Researcher: The target is a type II toxin-antitoxin system mRNA interferase toxin of the RelE/StbE family, from Alphaproteobacteria.

Target sequence: MRLVFAPLAARRLREIQAYIAFAASLSTALGVIHRIRQSAEMLTDFPLLGREWGDGATRALQVSGLPYRIHYRLRGDVVEIVTIHHDRQKPPRFG

Starting minibinder: DEEEEEYFDVAVKLFKLNAKFLNIEKDGPVTKEDVLELYDEIIDFIKFKFKNKKNGEEIVKEWAKKLKRLADEIYEEIEKSR

Here is the predicted structure of the unmutated complex.
Amino acid sequence: MRLVFAPLAARRLREIQAYIAFAASLSTALGVIHRIRQSAEMLTDFPLLGREWGDGATRALQVSGLPYRIHYRLRGDVVEIVTIHHDRQKPPRFG
Amino acid sequence: DEEEEEYFDVAVKLFKLNAKFLNIEKDGPVTKEDVLELYDEIIDFIKFKFKNKKNGEEIVKEWAKKLKRLADEIYEEIEKSR
């Protein structure tokens, strides 16, 4: 299967990356983003790894050891990452 | 000062990195509007950082000019690689 990030998911990843880079370091941010992306890549081999979410139109996969949940859907041969949800941590608001 | 310079260096690296990932991962061609969205996100973050700083508005204006030139360069590089 092929992996695609929807615009909202890509923006969430950039927000996570920026927050961590400025709060800790760019190196730390890249490590976290890499782990989230690796979890998403697993869905191309194991598309049912996440549990059904809500009405079953989407699935959710918890990123192991991190406070992030990947919401995705399966469309033909495409795994579409819909958004990345951050658990209850509340970074400073931007913009 | 040194903290401000370090912060700007991080902003430049993030912008370049965000553009690289967008160019790899977007389904379809990267547009100028896509690059400007990345620019706006970085500018919003910088505005937040300096909102309570003395001369913060002037710092943001100077950095915005430099980052806008970078945005133009990034888009040109993406266009050449297609």

Modeller: All structures and outcomes here are computed predictions, plausible but not verified by measurement.

Researcher: The first round makes binder substitutions p.Val10Ile and p.Ile42Leu. Val10, in helix 1, touches target Phe22, while Ile42, in helix 2, has no steady target contact. What happens?

Modeller: Predicted affinity increases, and both are kept. Ile10 reaches target Ala21 as well as Phe22, and Leu42 stays off the interface. The extra carbon may improve packing, though neither substitution is tested alone.

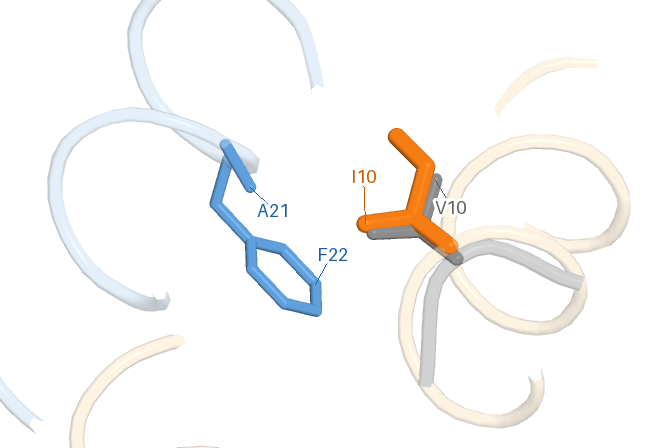
Binder p.Val10Ile beside target Ala21 and Phe22, with the old side chain gray, the new one orange and target residues blue. Throughout, dashed lines are the polar contacts of just the one model drawn; the text goes by what most predictions agree on, which may be fewer bonds.

Researcher: What about p.Leu17Arg with p.Phe45Ile? Leu17 meets target Leu30, and Phe45, in helix 2, covers target Ala18, Tyr19 and Phe22.

Modeller: Against the best design so far, predicted affinity decreases sharply, with no reliable binding arrangement. Adding charge at one hydrophobic contact and shrinking another could both hurt.

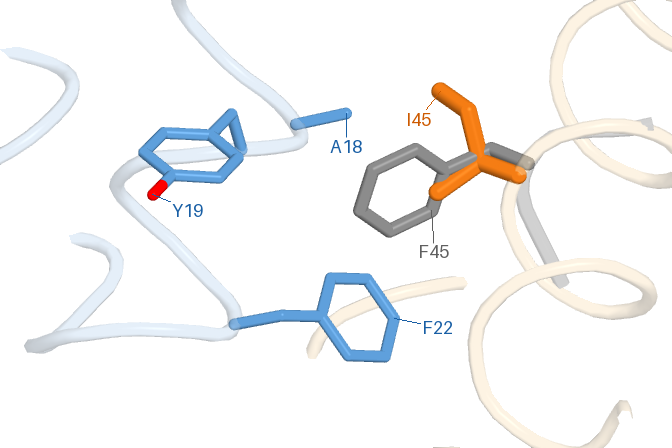
Binder p.Phe45Ile, overlaid on the earlier pose, with target Ala18, Tyr19 and Phe22.

Researcher: Next come p.Glu6Arg and p.Glu25Arg in helix 1. Glu6 has no steady partner, and Glu25 forms a salt bridge with target Arg37.

Modeller: The pair increases predicted affinity and is carried forward. Arg6 grazes target Ala24, while Arg25 sits near the like-charged target Arg37. These contacts don't explain the gain.

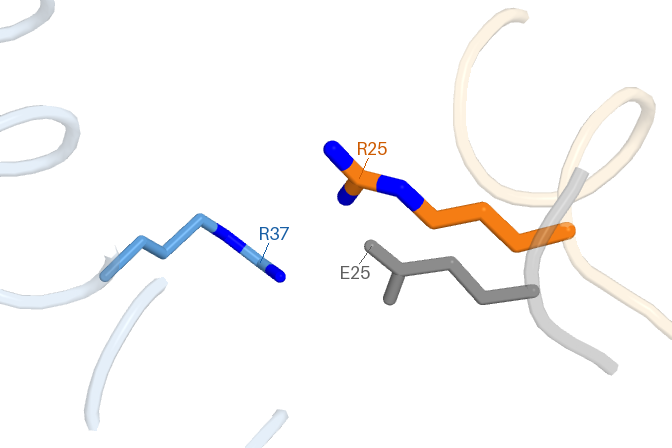
Binder p.Glu25Arg beside target Arg37.

Researcher: And p.Tyr7Ile with p.Leu38Asp? Tyr7 rests on target Phe22, and Leu38, in helix 2, on target Arg14.

Modeller: There is a large decrease in predicted affinity, and the binder's placement becomes uncertain. Aspartate could pair with arginine, but that may not repay the lost aromatic and aliphatic packing.

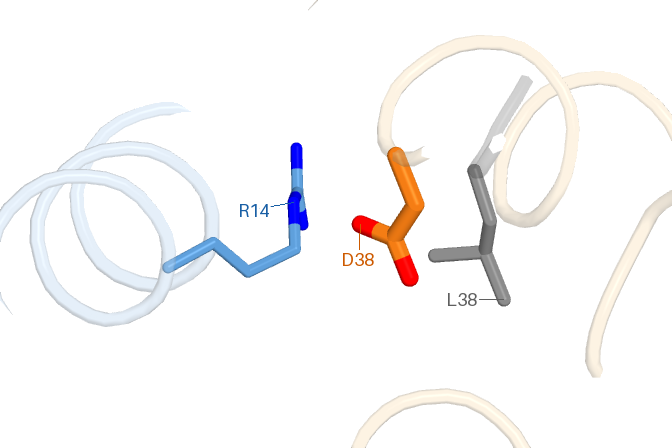
Binder p.Leu38Asp beside target Arg14.

Researcher: What does p.Phe45Tyr do alone, where the ring meets target Ala18, Tyr19 and Phe22?

Modeller: Predicted affinity decreases. Tyrosine touches the same residues, so its hydroxyl may be poorly accommodated on this largely nonpolar patch.

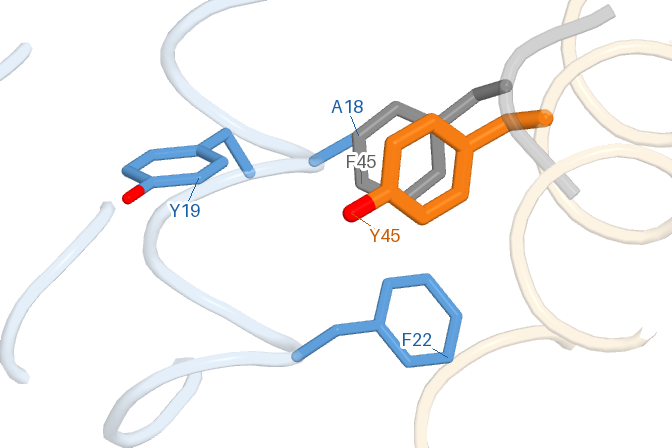
Binder p.Phe45Tyr against target Ala18, Tyr19 and Phe22.

Researcher: Now take p.Ile10Lys and p.Leu14Ala. Ile10 touches target Ala21 and Phe22, and Leu14, a helical turn along, meets those plus target Gln17, Ala18 and Leu26.

Modeller: Predicted affinity decreases greatly, and no dependable pose emerges. Alanine probably leaves a hollow, while lysine brings charge to a hydrophobic surface.

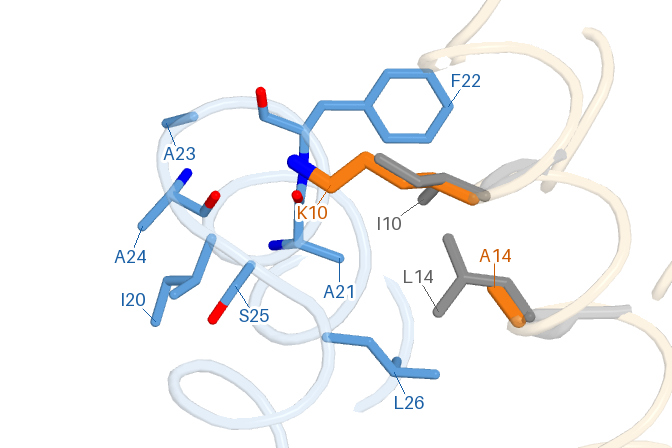
Binder p.Leu14Ala and p.Ile10Lys, overlaid on the earlier pose, with target Ile20 through Leu26.

Researcher: How about p.Ala11Val with p.Leu38Ala? Ala11 just brushes target Phe22, and Leu38 lies against target Arg14.

Modeller: Together they decrease predicted affinity steeply, leaving the complex poorly defined. Valine might crowd its neighbours, or alanine might be too short to support the arginine.

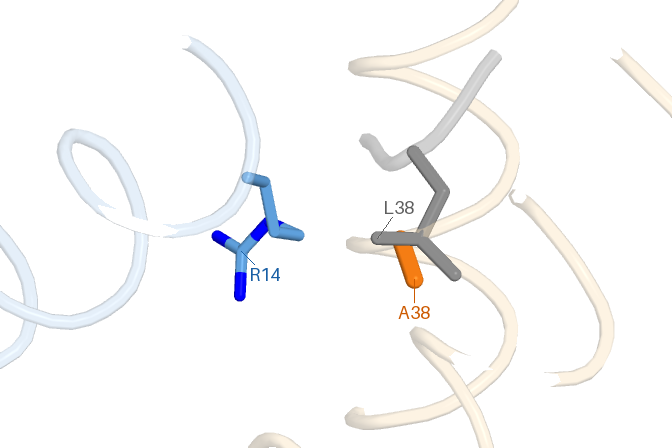
Binder p.Leu38Ala beside target Arg14.

Researcher: This round pairs the reversion p.Ile10Val with p.Leu17Phe. Ile10 contacts target Ala21 and Phe22, and Leu17 contacts target Leu30.

Modeller: Predicted affinity decreases. Both positions keep their partners, and binder Phe21 gains contact with target Arg37, so the contacts offer no clear explanation.

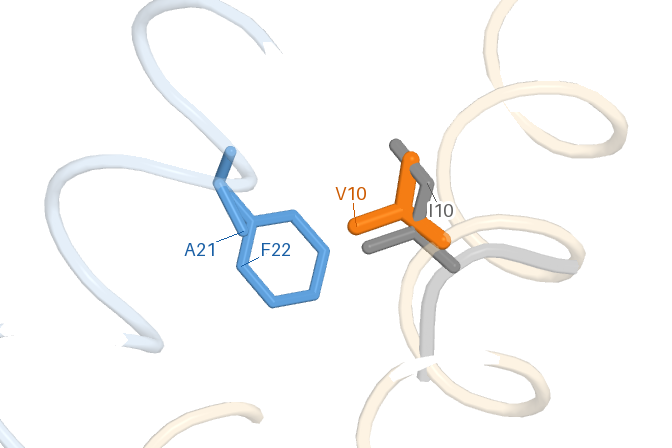
Binder p.Ile10Val beside target Ala21 and Phe22.

Researcher: What of p.Arg6Gln and p.Lys49Arg? Arg6 lightly touches target Ala24, as Lys49 does target Phe22.

Modeller: Predicted affinity decreases sharply, with no trustworthy pose. Such marginal contacts don't account for a loss this large.

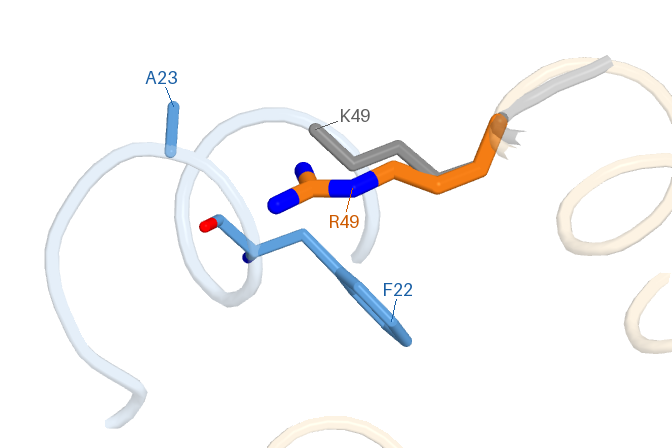
Binder p.Lys49Arg, overlaid on the earlier pose, with target Phe22 and Ala23.

Researcher: In helix 2, consider p.Leu38Phe and p.Phe45Ala. Leu38 meets target Arg14, and Phe45 meets target Ala18, Tyr19 and Phe22.

Modeller: A large decrease in predicted affinity follows, and the binder cannot be placed reliably. Removing the ring at 45 likely uncovers that patch, and a ring at 38 may not fit.

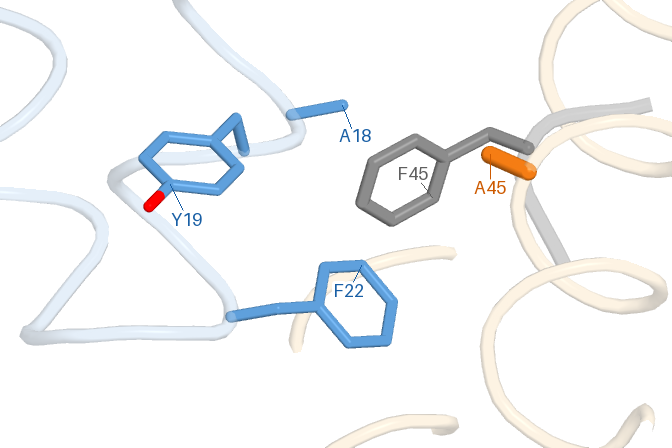
Binder p.Phe45Ala, overlaid on the earlier pose, with target Ala18, Tyr19 and Phe22.

Researcher: And p.Asn18Leu with p.Phe45Leu? Asn18, in helix 1, touches target Arg14 and hydrogen-bonds to target Gln17, while Phe45 covers the patch just described.

Modeller: Predicted affinity decreases greatly, without a convincing pose. Leucine supplies neither the amide's hydrogen bond nor the ring's broad face, and either loss could matter.

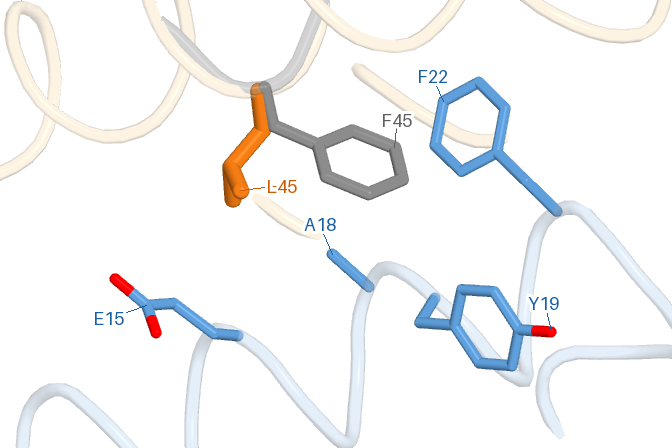
Binder p.Phe45Leu, overlaid on the earlier pose, with target Glu15, Ala18, Tyr19 and Phe22.

Researcher: Suppose p.Phe45Leu, on that same patch, comes instead with p.Arg25Glu, replacing the arginine near target Arg37.

Modeller: Predicted affinity decreases, though less severely. Glu25 regains its salt bridge with target Arg37, but Leu45 reaches only target Ala18. Lost aromatic packing may contribute, as may undoing part of an earlier gain.

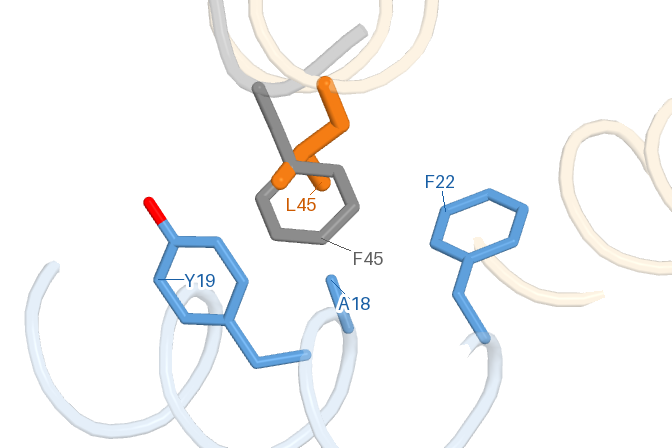
Binder p.Phe45Leu with target Ala18, Tyr19 and Phe22.

Researcher: What about p.Glu41Asp with p.Phe45Trp? Binder Glu41 touches target Arg11 and forms a salt bridge with target Arg14, and Phe45 lies on target Ala18, Tyr19 and Phe22.

Modeller: They decrease predicted affinity sharply. Asp41 pairs with both arginines, Trp45 trades target Tyr19 for Phe94, and binder Ile10 loses target Ala21. Salt bridges also appear from binder Arg25 to target Glu41 and binder Asp27 to target Arg2. The bulkier ring or shorter acid may shift the binder at a cost those bridges cannot offset.

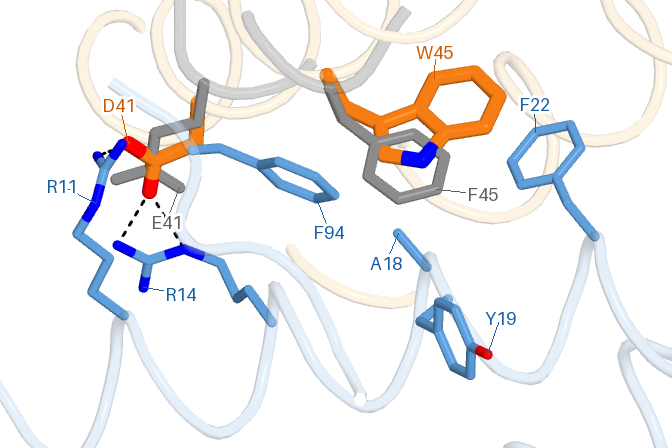
Binder p.Phe45Trp and p.Glu41Asp with target Arg11, Arg14, Ala18, Tyr19, Phe22 and Phe94.

Researcher: Next is p.Leu38Ile alone, at the contact with target Arg14.

Modeller: Predicted affinity increases, making this the best design so far. Ile38 still meets target Arg14. Binder Phe21 now lies against target Phe5, Leu13 and Arg37, while binder Ile10 loses target Ala21. Isoleucine's different branching may let the binder settle toward the Phe21 patch.

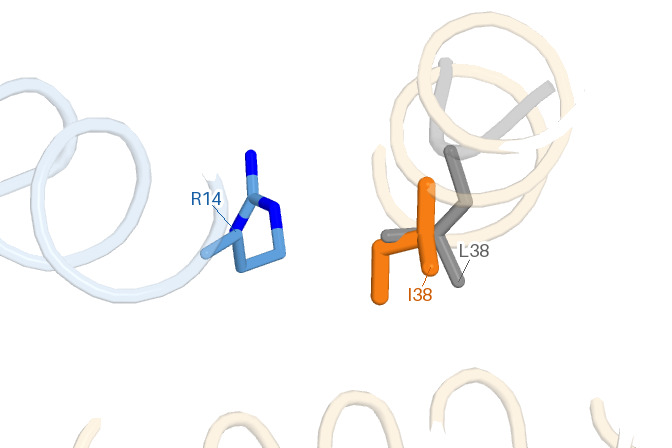
Binder p.Leu38Ile beside target Arg14.

Researcher: Then come p.Phe21Gly and p.Arg69Lys. Phe21 has those new contacts, and Arg69, in helix 3, has no steady target partner.

Modeller: Predicted affinity decreases greatly. Neither new residue holds a target contact. Binder Arg25 also loses a backbone hydrogen bond to target Phe5, and binder Glu37 a salt bridge to target Arg11. Glycine plausibly removes an anchor and loosens the helix, although its effect isn't isolated.

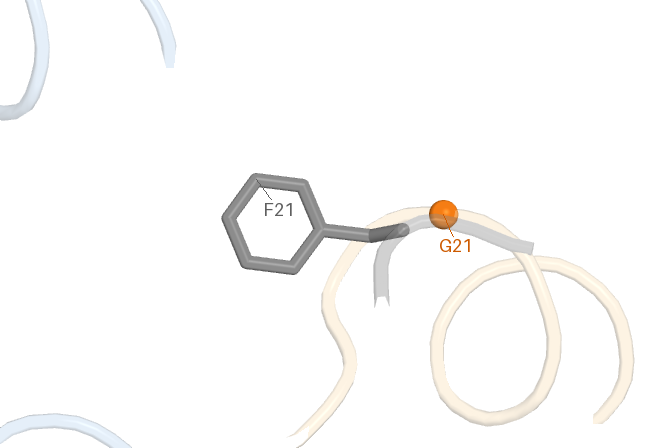
Binder p.Phe21Gly, with the old binder overlaid on the new pose and no target residue near enough to draw.

Researcher: How do p.Glu2Lys and p.Glu41Leu fare? Binder Glu2 is off the interface, and binder Glu41 pairs with target Arg14.

Modeller: The decrease in predicted affinity is large, and the pose is uncertain. Leucine cannot form that salt bridge, and both substitutions remove negative charge that may suit this arginine-rich site.

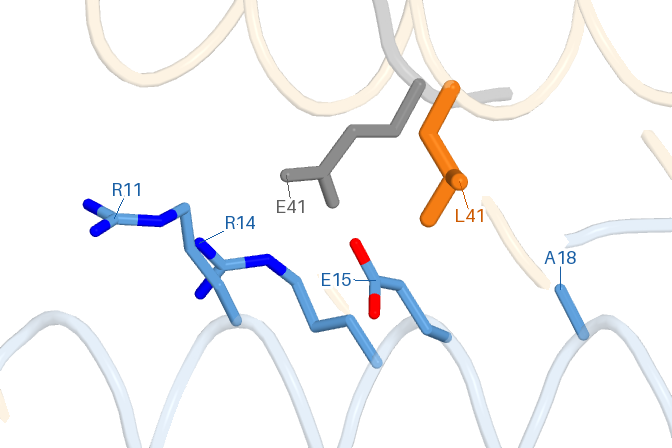
Binder p.Glu41Leu with target Arg11, Arg14, Glu15 and Ala18.

Researcher: What does p.Asn18Leu do by itself? Asn18 still touches target Arg14 and hydrogen-bonds to target Gln17.

Modeller: It decreases predicted affinity steeply, leaving no reliable pose. Leucine is roughly similar in size, which suggests that asparagine's polar amide is what matters.

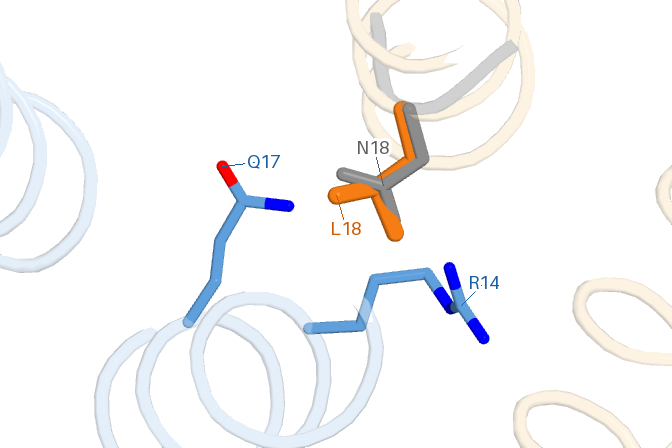
Binder p.Asn18Leu, overlaid on the earlier pose, with target Arg14 and Gln17.

Researcher: And p.Phe21Asn with p.Glu37Arg? Phe21 sits against target Phe5, Leu13 and Arg37, while binder Glu37, in helix 2, forms salt bridges with target Arg11 and Arg14.

Modeller: Predicted affinity decreases sharply, with no well-defined complex. Lost ring packing, repulsion from the target arginines, or both could be responsible.

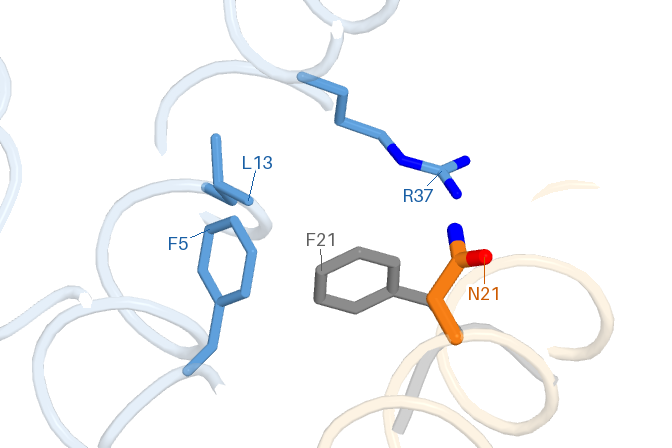
Binder p.Phe21Asn, overlaid on the earlier pose, with target Phe5, Leu13 and Arg37.

Researcher: What about p.Leu22Tyr with p.Glu37Ile? Leu22 skims target Ala10, and Glu37 pairs with target Arg11 and Arg14.

Modeller: Predicted affinity shows a large decrease, and the binder's position is unresolved. Tyrosine may be too bulky there, and isoleucine cannot keep the salt bridges.

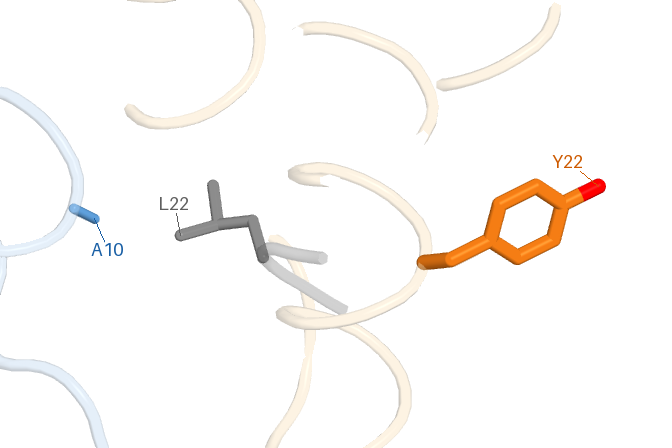
Binder p.Leu22Tyr, overlaid on the earlier pose, with target Ala10.

Researcher: Which design is best overall?

Modeller: The one carrying p.Glu6Arg, p.Val10Ile, p.Glu25Arg, p.Leu38Ile and p.Ile42Leu. Its predicted affinity increases greatly over the start, and its interface is modelled with confidence.

Final sequence: DEEEERYFDIAVKLFKLNAKFLNIRKDGPVTKEDVLEIYDELIDFIKFKFKNKKNGEEIVKEWAKKLKRLADEIYEEIEKSR

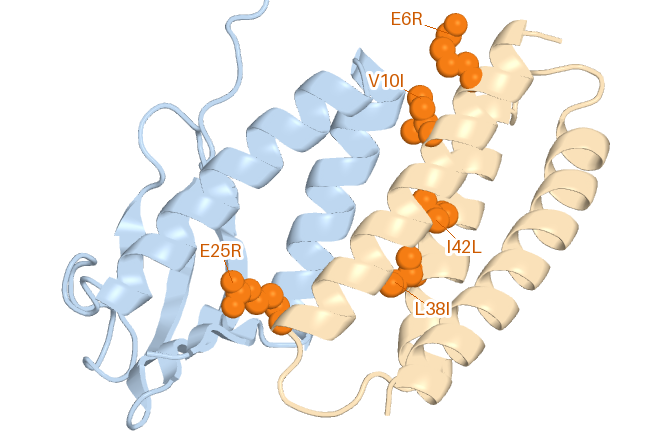
The final complex, with the target pale blue, the binder pale orange and side chains that differ from the start as orange spheres.

Researcher: What does this target want from a binder?

Modeller: The predictions favor hydrophobic cover over target Ala18, Tyr19, Ala21, Phe22, Leu26 and Leu30, supplied by binder Tyr7, Ile10, Leu14, Leu17 and Phe45. Every variant replacing Phe45 does worse, though only tyrosine is tested alone. Binder Phe21 covers a second patch at target Phe5, Leu13 and Arg37.

Around target Arg14, single substitutions support isoleucine over leucine at binder position 38, and asparagine over leucine at 18, where it hydrogen-bonds to target Gln17. Acids at binder positions 37 and 41 complement the target's Arg11 and Arg14 cluster. In the final model, binder Arg25 also hydrogen-bonds to the target strand at Leu3 and Phe5 and pairs with target Glu41, while binder Asp27 pairs with target Arg2.

The predictions disfavor shrinking the hydrophobic anchors, making them polar or charged, and removing the acids at 37 and 41, although most of that evidence comes from paired substitutions. Extra salt bridges are no guarantee of higher predicted affinity.